# Shaping a helical minibinder for a fungal polyketide cyclase/dehydrase

The target is a polyketide cyclase/dehydrase from the fungal family Mycosphaerellaceae. The site is a largely hydrophobic patch where strands, loops and a helical stretch meet, with polar residues along its edges.

Target sequence: MVLIHTQIEIAAPPEKVRDIFLDFPKLSEWHKGLFKAIEYAPGKTTADVGDKLKVIGEGMTFEPIVLENSPAKLEWRGSLPYIFTGIHSYQFRPSQKNPGHTTLVQEENFTGLLSPLMWTSFGSSTKAGFEKLNADLKAKVESS

Starting minibinder, 74 residues long: SKKEKKLLLRSINRVLDFLRYKKGKIEASLKELKKNEEDEEVRQKIKKLRRMLKIVDLMISIMEDLRAAVDAAQ

Structure prediction before any mutation:
């Protein structure tokens, strides 16, 4: 099991941060890196629990299932049967450090075959990719 | 079962595709960095990428062996 944890302070209320992030059709306008695109299930414009999203990343496209989408948290589970499972989350927390602002937390819990070798090879760059998304979202939200 | 074997082989092949993609990216980066090997910072990046490449090759080898074992299994 591998845990990647990142966070960033964003000068905006959690609702604004969440609303901008969930506008997936506009994601490529403010972010280049971790995701090329995130797409809702066919015919949908929301990410409801049980929906199969399409997430187009670097080197792999997968269809995670939404586990939670609440004002506080978006969470999904992606898997390659018998090989990997990943629980990926975004938390839009009221900032304790800066009242009225958001602490954005992005995490991955991933288990599977070769996890230690994957972490050794790609852990730093994966965490950096999470951090880039966080920074890009911060920039988008704070300039809006 | 035959269904489980198919799913496992598909998952193995997707991991191999991903690893080979990453290997290609590392190799391209090394080719560019080797143009400026006189720079100490560049030499350190090359050393790091070479270590990563060795581990990626190990993972590819492991997954290829697993695929062969699964293919041979009844």
């Amino acid at each position: 099991m591998v845990l990647i944890h990142t966070q960033i302070e964003i000068a905006a209320p959690p609702e604004k941060v969440r609303d901008i992030f969930l506008d997936f059709p506009k994601l490529s306008e403010w972010h280049k890196g971790l995701f090329k695109a995130i797409e809702y299930a066919p015919g949908k414009t929301t990410a409801d629990v049980g929906d199969k999203l399409k997430v187009i990343g670097e080197g792999m496209t997968f269809e995670p299932i939404v586990l939670e989408n609440s004002p506080a948290k978006l969470e999904w589970r992606g898997s390659l049967p018998y090989i990997f499972t990943g629980i990926h989350s975004y938390q839009f927390r009221p900032s304790q450090k800066n009242p009225g602002h958001t602490t954005l937390v992005q995490e991955e819990n991933f288990t599977g075959l070769l996890s230690p070798l994957m972490w050794t090879s790609f852990g730093s760059s994966t965490k950096a990719g999470f951090e880039k998304l966080n920074a890009d979202l911060k920039a988008k939200v704070e300039s809006s | 079962s035959k269904k489980e074997k198919k799913l496992l082989l598909r998952s193995i092949n997707r991991v191999l595709d991903f690893l080979r993609y990453k290997k290609g990216k590392i190799e391209a980066s090394l080719k560019e960095l080797k143009k400026n090997e006189e720079d100490e910072e560049v030499r350190q990046k090359i050393k790091k990428l070479r270590r990563m490449l060795k581990i990626v090759d190990l993972m590819i080898s492991i997954m290829e062996d697993l695929r062969a074992a699964v293919d041979a299994a009844q």

The binder's first helix runs from target Tyr82 at one end of the site to Glu58 at the other. Its second helix lies along the target stretch from Leu113 to Phe122.

All structures and binding changes here are computational predictions, not experimental observations. Each round applies mutations to the current lead, the best design so far, and is judged against it.

## Round 1: S11L/V56Y

The S11L/V56Y change greatly decreases the binder's predicted affinity. Binder Ser11 normally sits against target Leu80 and Ile83 and hydrogen-bonds to the Pro81 backbone, while binder Val56 touches target Phe122. Leucine cannot make that bond, and both replacements are bulkier. Either could be responsible, but the variant has no reliable bound structure to inspect.

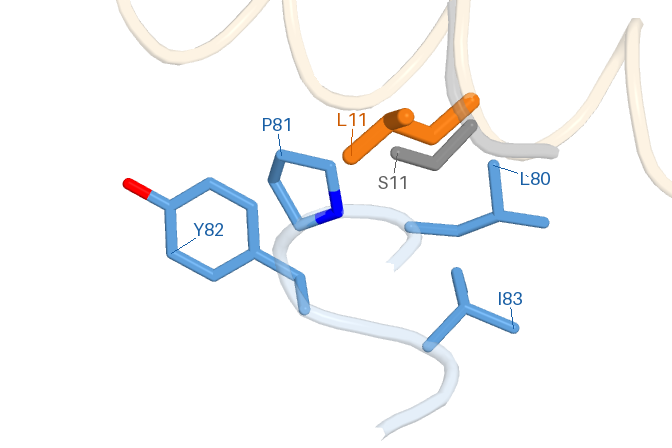
S11L laid onto the starting pose, with the old side chain gray, the new one orange, and target Leu80, Pro81, Tyr82 and Ile83 blue. In every panel, a dashed line is a polar contact in that particular model; some don't hold up in repeat predictions, and the text doesn't count them.

## Round 2: F18I/L58W

With F18I/L58W, the binder is predicted to bind far less tightly, and its placement becomes uncertain. Binder Phe18 spans target Gly59, Met60, Met118 and Phe122, a reach that isoleucine probably lacks. Binder Leu58 only grazes target Leu117, though a large tryptophan there could also interfere.

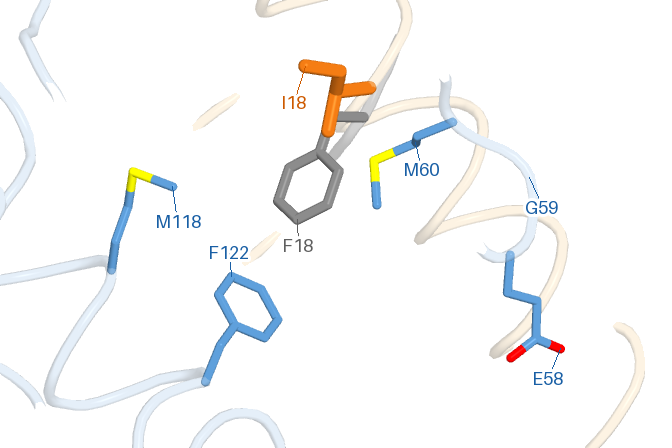
F18I beside target Gly59, Met60, Met118 and Phe122.

## Round 3: S11Q/V15L

Were the binder to take on S11Q/V15L, the expected result would be weaker binding. Its Gln11 touches target Leu80 and Pro81 but loses serine's backbone hydrogen bond. Its Leu15 brushes several hydrophobic residues without keeping valine's firm contact with target Phe84. Binder Glu4 also leaves target Tyr82, suggesting that the first helix sits less snugly.

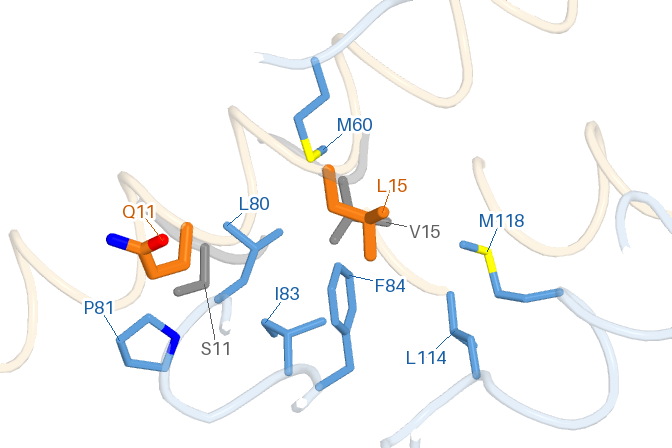
S11Q/V15L near target Leu80, Pro81, Ile83 and Phe84.

## Round 4: K22H/E38Q/M52K/I62E

The computed outcome for K22H/E38Q/M52K/I62E, compared with the current lead, is a large loss. No dependable complex emerges. In the lead, binder Lys22 meets target Phe122, binder Met52 skims target Ser121, and the binder's loop residue Glu38 makes no lasting contact. Binder Ile62 rests on target Leu114, where a charge may be costly, but the four effects cannot be separated.

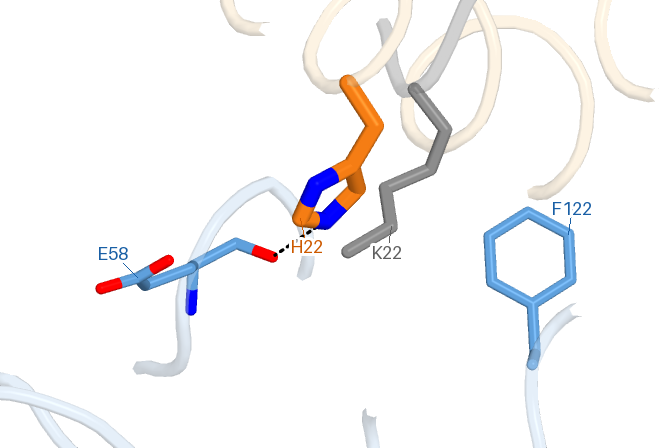
K22H beside target Glu58 and Phe122.

## Round 5: L8E/S11D/Y21F/I62V

Introducing L8E/S11D/Y21F/I62V sharply lowers predicted affinity and leaves the binding mode unresolved. Binder Leu8 and Ser11 face the target's largely nonpolar Leu80 to Ile83 segment, which probably offers two carboxylates little in return for shedding water. The other mutations are subtler, removing a hydroxyl near target Glu58 and shortening a side chain against target Leu114.

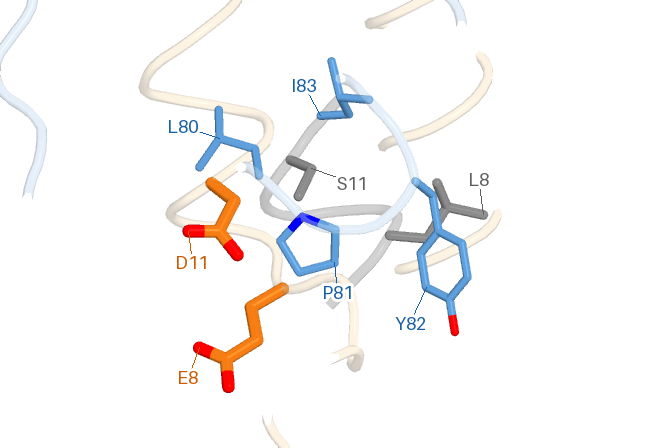
S11D/L8E facing target Leu80, Pro81, Tyr82 and Ile83.

## Round 6: L8M/L19I/I55H/M59V

If the binder undergoes L8M/L19I/I55H/M59V, its complex is expected to form less readily. Binder Met59 reaches target Leu114, Leu117, Met118 and Phe122, whereas the shorter valine keeps only Leu117. Binder Met8 loses target Ile83, and His55 gives up target Leu117 and Thr120, although Ile19 retains target Phe122. The binder's Val15 and Phe18 lose contacts too, so generally thinner packing is the likely cause.

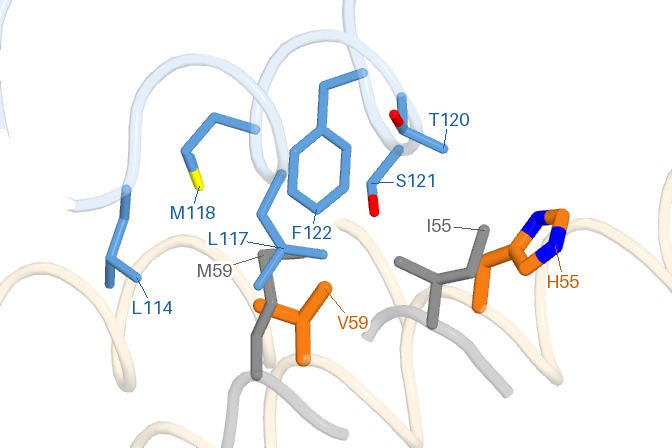
M59V/I55H along target Leu114, Leu117, Met118, Thr120 and Phe122.

## Round 7: V56A/L66M

The V56A/L66M change greatly reduces modelled affinity, with no trustworthy bound arrangement. Alanine trims the binder side chain that touches target Phe122, possibly leaving a gap. Binder Leu66 has only a glancing contact with target Leu113. These modest contacts do not fully explain so large a drop.

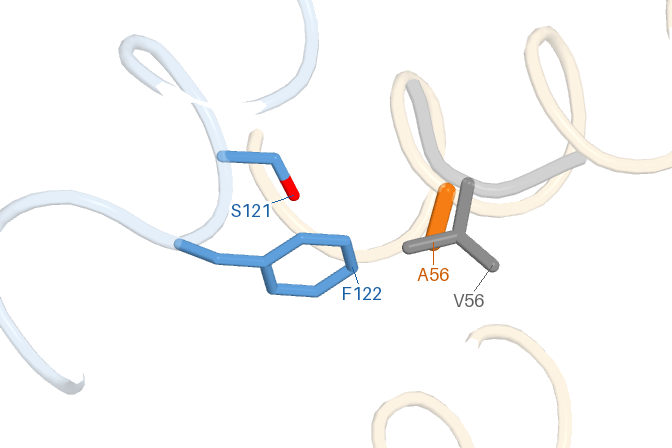
V56A next to target Ser121 and Phe122.

## Round 8: L19E/V56T

With L19E/V56T, the binder is predicted to hold the target less tightly. Both original side chains lie against target Phe122, and both polar replacements give up that contact. Binder Glu19 and Lys22 now hydrogen-bond to target Ser121, with Lys22 also leaving the ring. The new bonds apparently do not repay the lost hydrophobic packing.

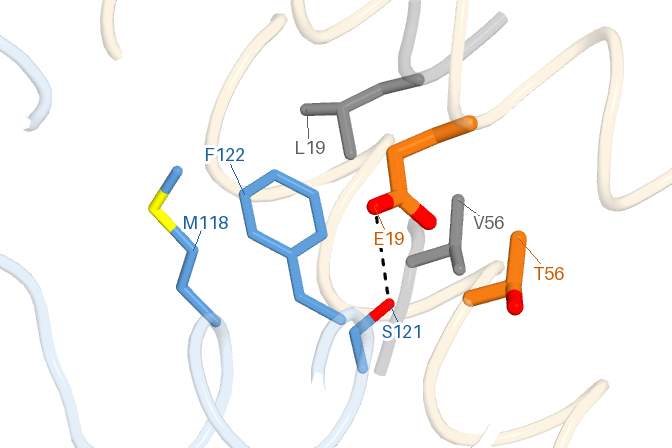
L19E/V56T around target Met118, Ser121 and Phe122.

## Round 9: L8V/S11H/L58F

Were the binder to adopt L8V/S11H/L58F, the predicted result would be a severe loss of binding. The variant cannot be placed with confidence. Valine may fall short of target Tyr82 and Ile83, histidine may crowd serine's spot beside target Pro81, and phenylalanine adds bulk near target Leu117. The starting design remains the current lead.

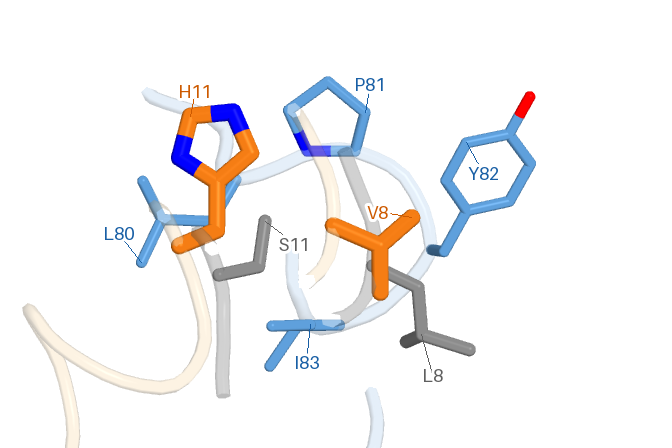
S11H/L8V beside target Leu80, Pro81, Tyr82 and Ile83.

## Round 10: I26M/M52K

For I26M/M52K, the computed binding outcome is a gain. Binder Lys52 settles against target Ser121, which methionine only skimmed, and its long chain and charged tip plausibly suit this polar edge. Binder Met26 just reaches target Phe122, where isoleucine had no steady contact. Either may help, and both enter the current lead.

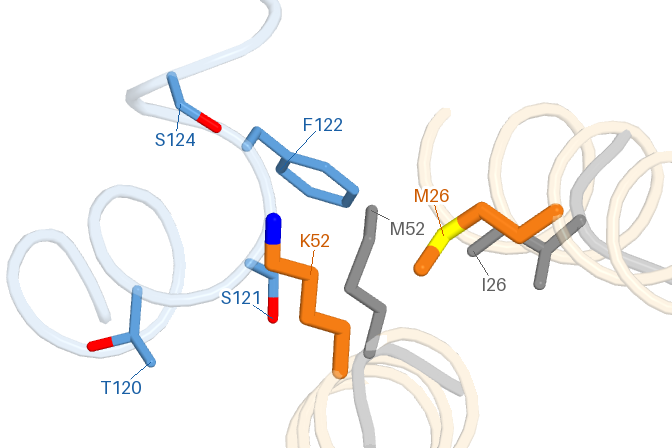
M52K/I26M near target Thr120, Ser121, Phe122 and Ser124.

## Round 11: L7A/F18Y/Y21E/K52Y

Introducing L7A/F18Y/Y21E/K52Y cuts predicted affinity steeply, and no convincing pose is found. Binder Glu21 replaces a ring that lay against target Glu58 and Gly59, inviting repulsion between two acids. Binder Tyr18 brings a hydroxyl toward the target's hydrophobic Met60, Met118 and Phe122. The other mutations may disturb contacts with target Tyr82 and Ser121.

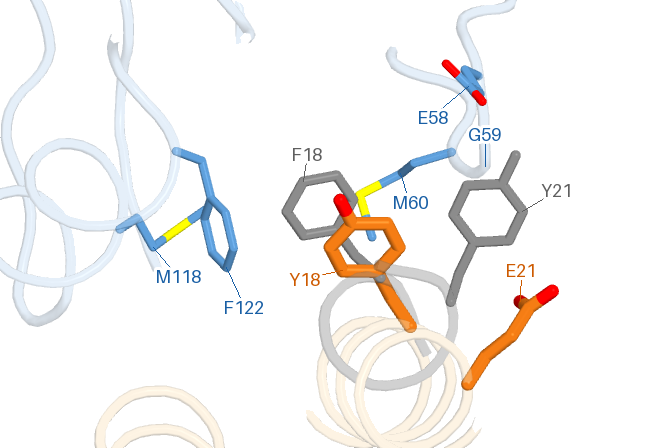
F18Y/Y21E facing target Glu58, Gly59, Met60, Met118 and Phe122.

## Round 12: V15M/K22H/E27Q

If the binder undergoes V15M/K22H/E27Q, the complex is predicted to form more readily. Binder Met15 trades valine's contact with target Phe84 for Leu80, Ile83, Leu114 and Met118, its flexible chain seemingly bridging the two sides of the patch. Binder His22 keeps target Phe122 and replaces lysine's salt bridge to target Glu58 with packing and a hydrogen bond to its backbone.

Binder Gln27 makes no steady contact, while Lys52 gains a hydrogen bond to target Ser124. All three mutations carry forward, with their individual shares unknown.

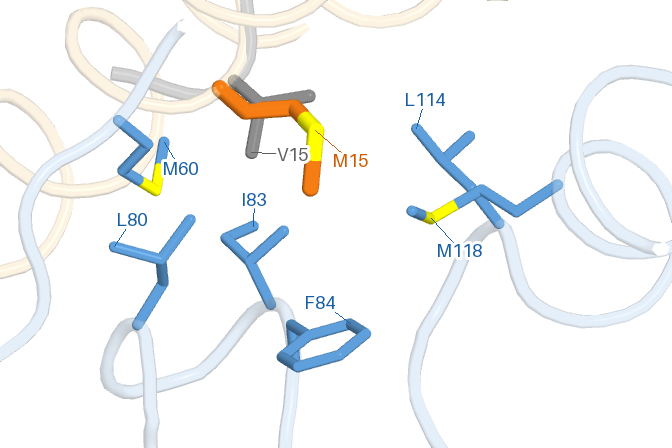
V15M among target Leu80, Ile83, Phe84, Leu114 and Met118.

## Round 13: S11W/M15W/K52T

The S11W/M15W/K52T change drastically decreases computed affinity and leaves no well-defined complex. Two tryptophans on neighbouring turns of the binder's first helix probably overfill the space around target Leu80 and Ile83. Threonine may also be too short to preserve lysine's hydrogen bond to target Ser124.

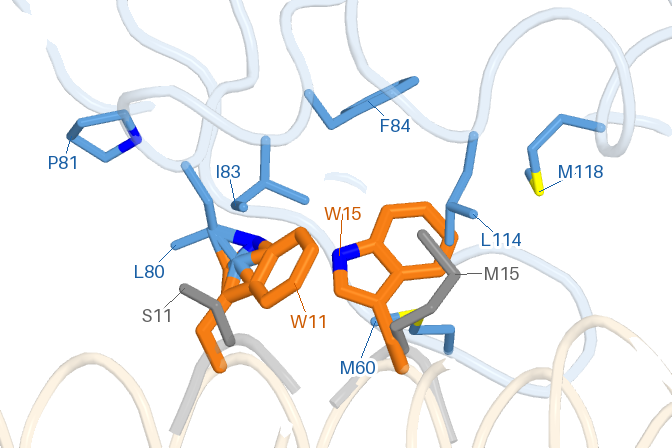
M15W/S11W beside target Leu80, Pro81, Ile83, Leu114 and Met118.

## Round 14: S11V/R14D/I55H

With S11V/R14D/I55H, modelled binding is much weaker. The binder loses its hydrogen bonds from Ser11 and Arg14 to the target backbone at Pro81 and Thr61, and its Leu8 comes away from target Tyr82 and Ile83. Binder His55 gains a hydrogen bond to target Thr120, but this seems too little to offset a loosened first helix.

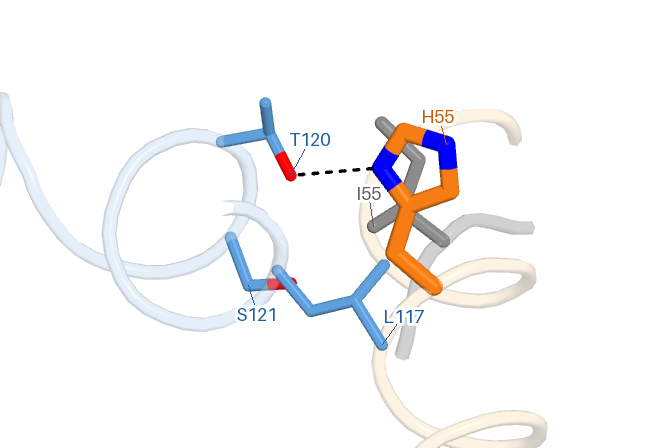
I55H near target Leu117, Thr120 and Ser121.

## Round 15: K2Q/G24P/I55A/V56L

Were the binder to take on K2Q/G24P/I55A/V56L, predicted binding would improve. Its smaller Ala55 touches only target Thr120, while Leu56 and Lys52 form backbone hydrogen bonds with target Ser121. Less bulk at position 55 may let the second helix settle closer. Position 56 no longer rests on target Phe122, but binder Met26 now does.

Binder Gln2 and Pro24 make no lasting contacts, though proline could reshape the first helix. All four mutations join the current lead.

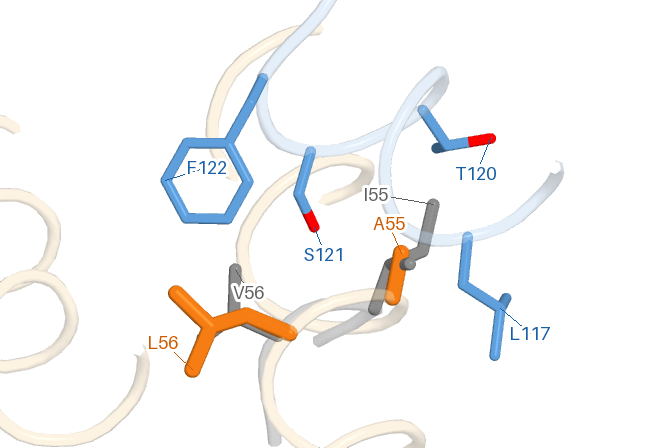
I55A/V56L along target Leu117, Thr120, Ser121 and Phe122.

## Round 16: M15A/A55L

Against the current lead, the predicted outcome for M15A/A55L is a large loss. Binder Ala15 scarcely reaches target Leu80 and abandons Leu114 and Met118, probably leaving a cavity. Binder Leu55 still meets target Thr120, but its neighbour Leu56 loses the hydrogen bond with target Ser121. Both mutations could contribute.

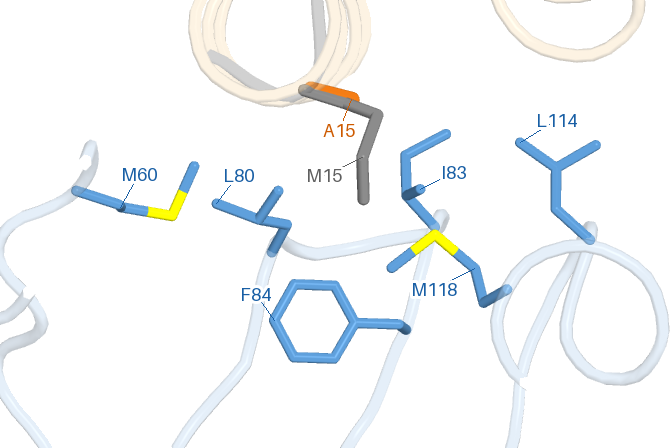
M15A among target Leu80, Ile83, Phe84, Leu114 and Met118.

## Round 17: R51D/I62E

Introducing R51D/I62E lowers the binder's expected affinity. Its Asp51 only grazes target Thr120, as arginine did. Its Glu62 still lies against target Leu114, while its Leu8 loses target Ile83. With so little contact change, a plausible cost is a charge beside a hydrophobic residue, as in round 4, though I62E is never tested alone.

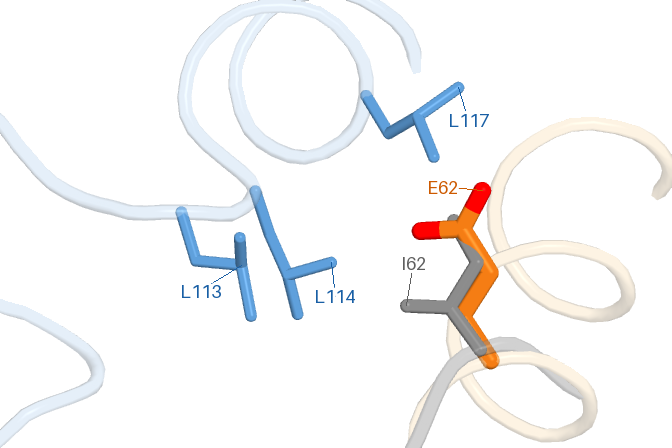
I62E beside target Leu113, Leu114 and Leu117.

## The final design

The best design overall is the lead from round 15, carrying K2Q/V15M/K22H/G24P/I26M/E27Q/M52K/I55A/V56L. It is predicted to bind far better than the starting design, with a confidently modelled interface.

Final sequence: SQKEKKLLLRSINRMLDFLRYHKPKMQASLKELKKNEEDEEVRQKIKKLRRKLKALDLMISIMEDLRAAVDAAQ

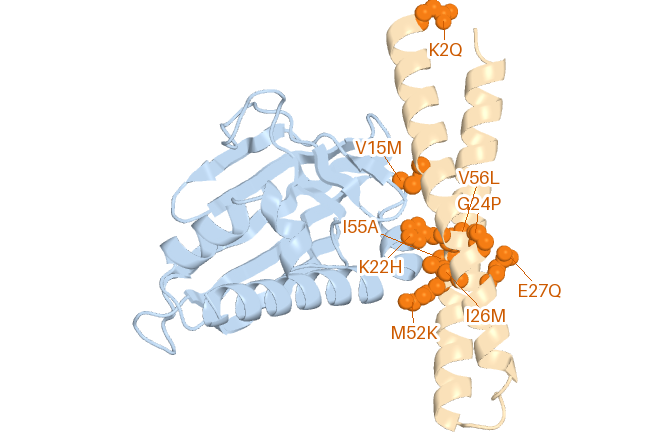
The final complex, with the target pale blue, the binder pale orange, and side chains that differ from the start as orange spheres.

## What this target wants from a binder

The predictions favor a well-filled hydrophobic centre. Flexible methionines at binder positions 15 and 59 meet target Leu114 and Met118, while binder Phe18, Leu19, His22 and Met26 gather around target Phe122. Binder Leu7 and Leu8 cover target Tyr82, and Ile62 gives target Leu114 another nonpolar partner.

Around that centre, they favor well-placed hydrogen bonds. The binder's small Ser11, long Arg14 and aromatic His22 bond to the target backbone, and its Tyr21 and Lys25 engage target Glu58. On the second helix, the preferred combination facing target Thr120, Ser121 and Ser124 is lysine at 52, alanine at 55 and leucine at 56.

Because mutations always come in groups, lessons about single positions remain inferences. Still, the predictions argue against enlarging binder Ser11, replacing Phe18, shortening Met15 or Met59, putting tryptophan at 15, or placing acids at 8, 14, 19, 21 or 62.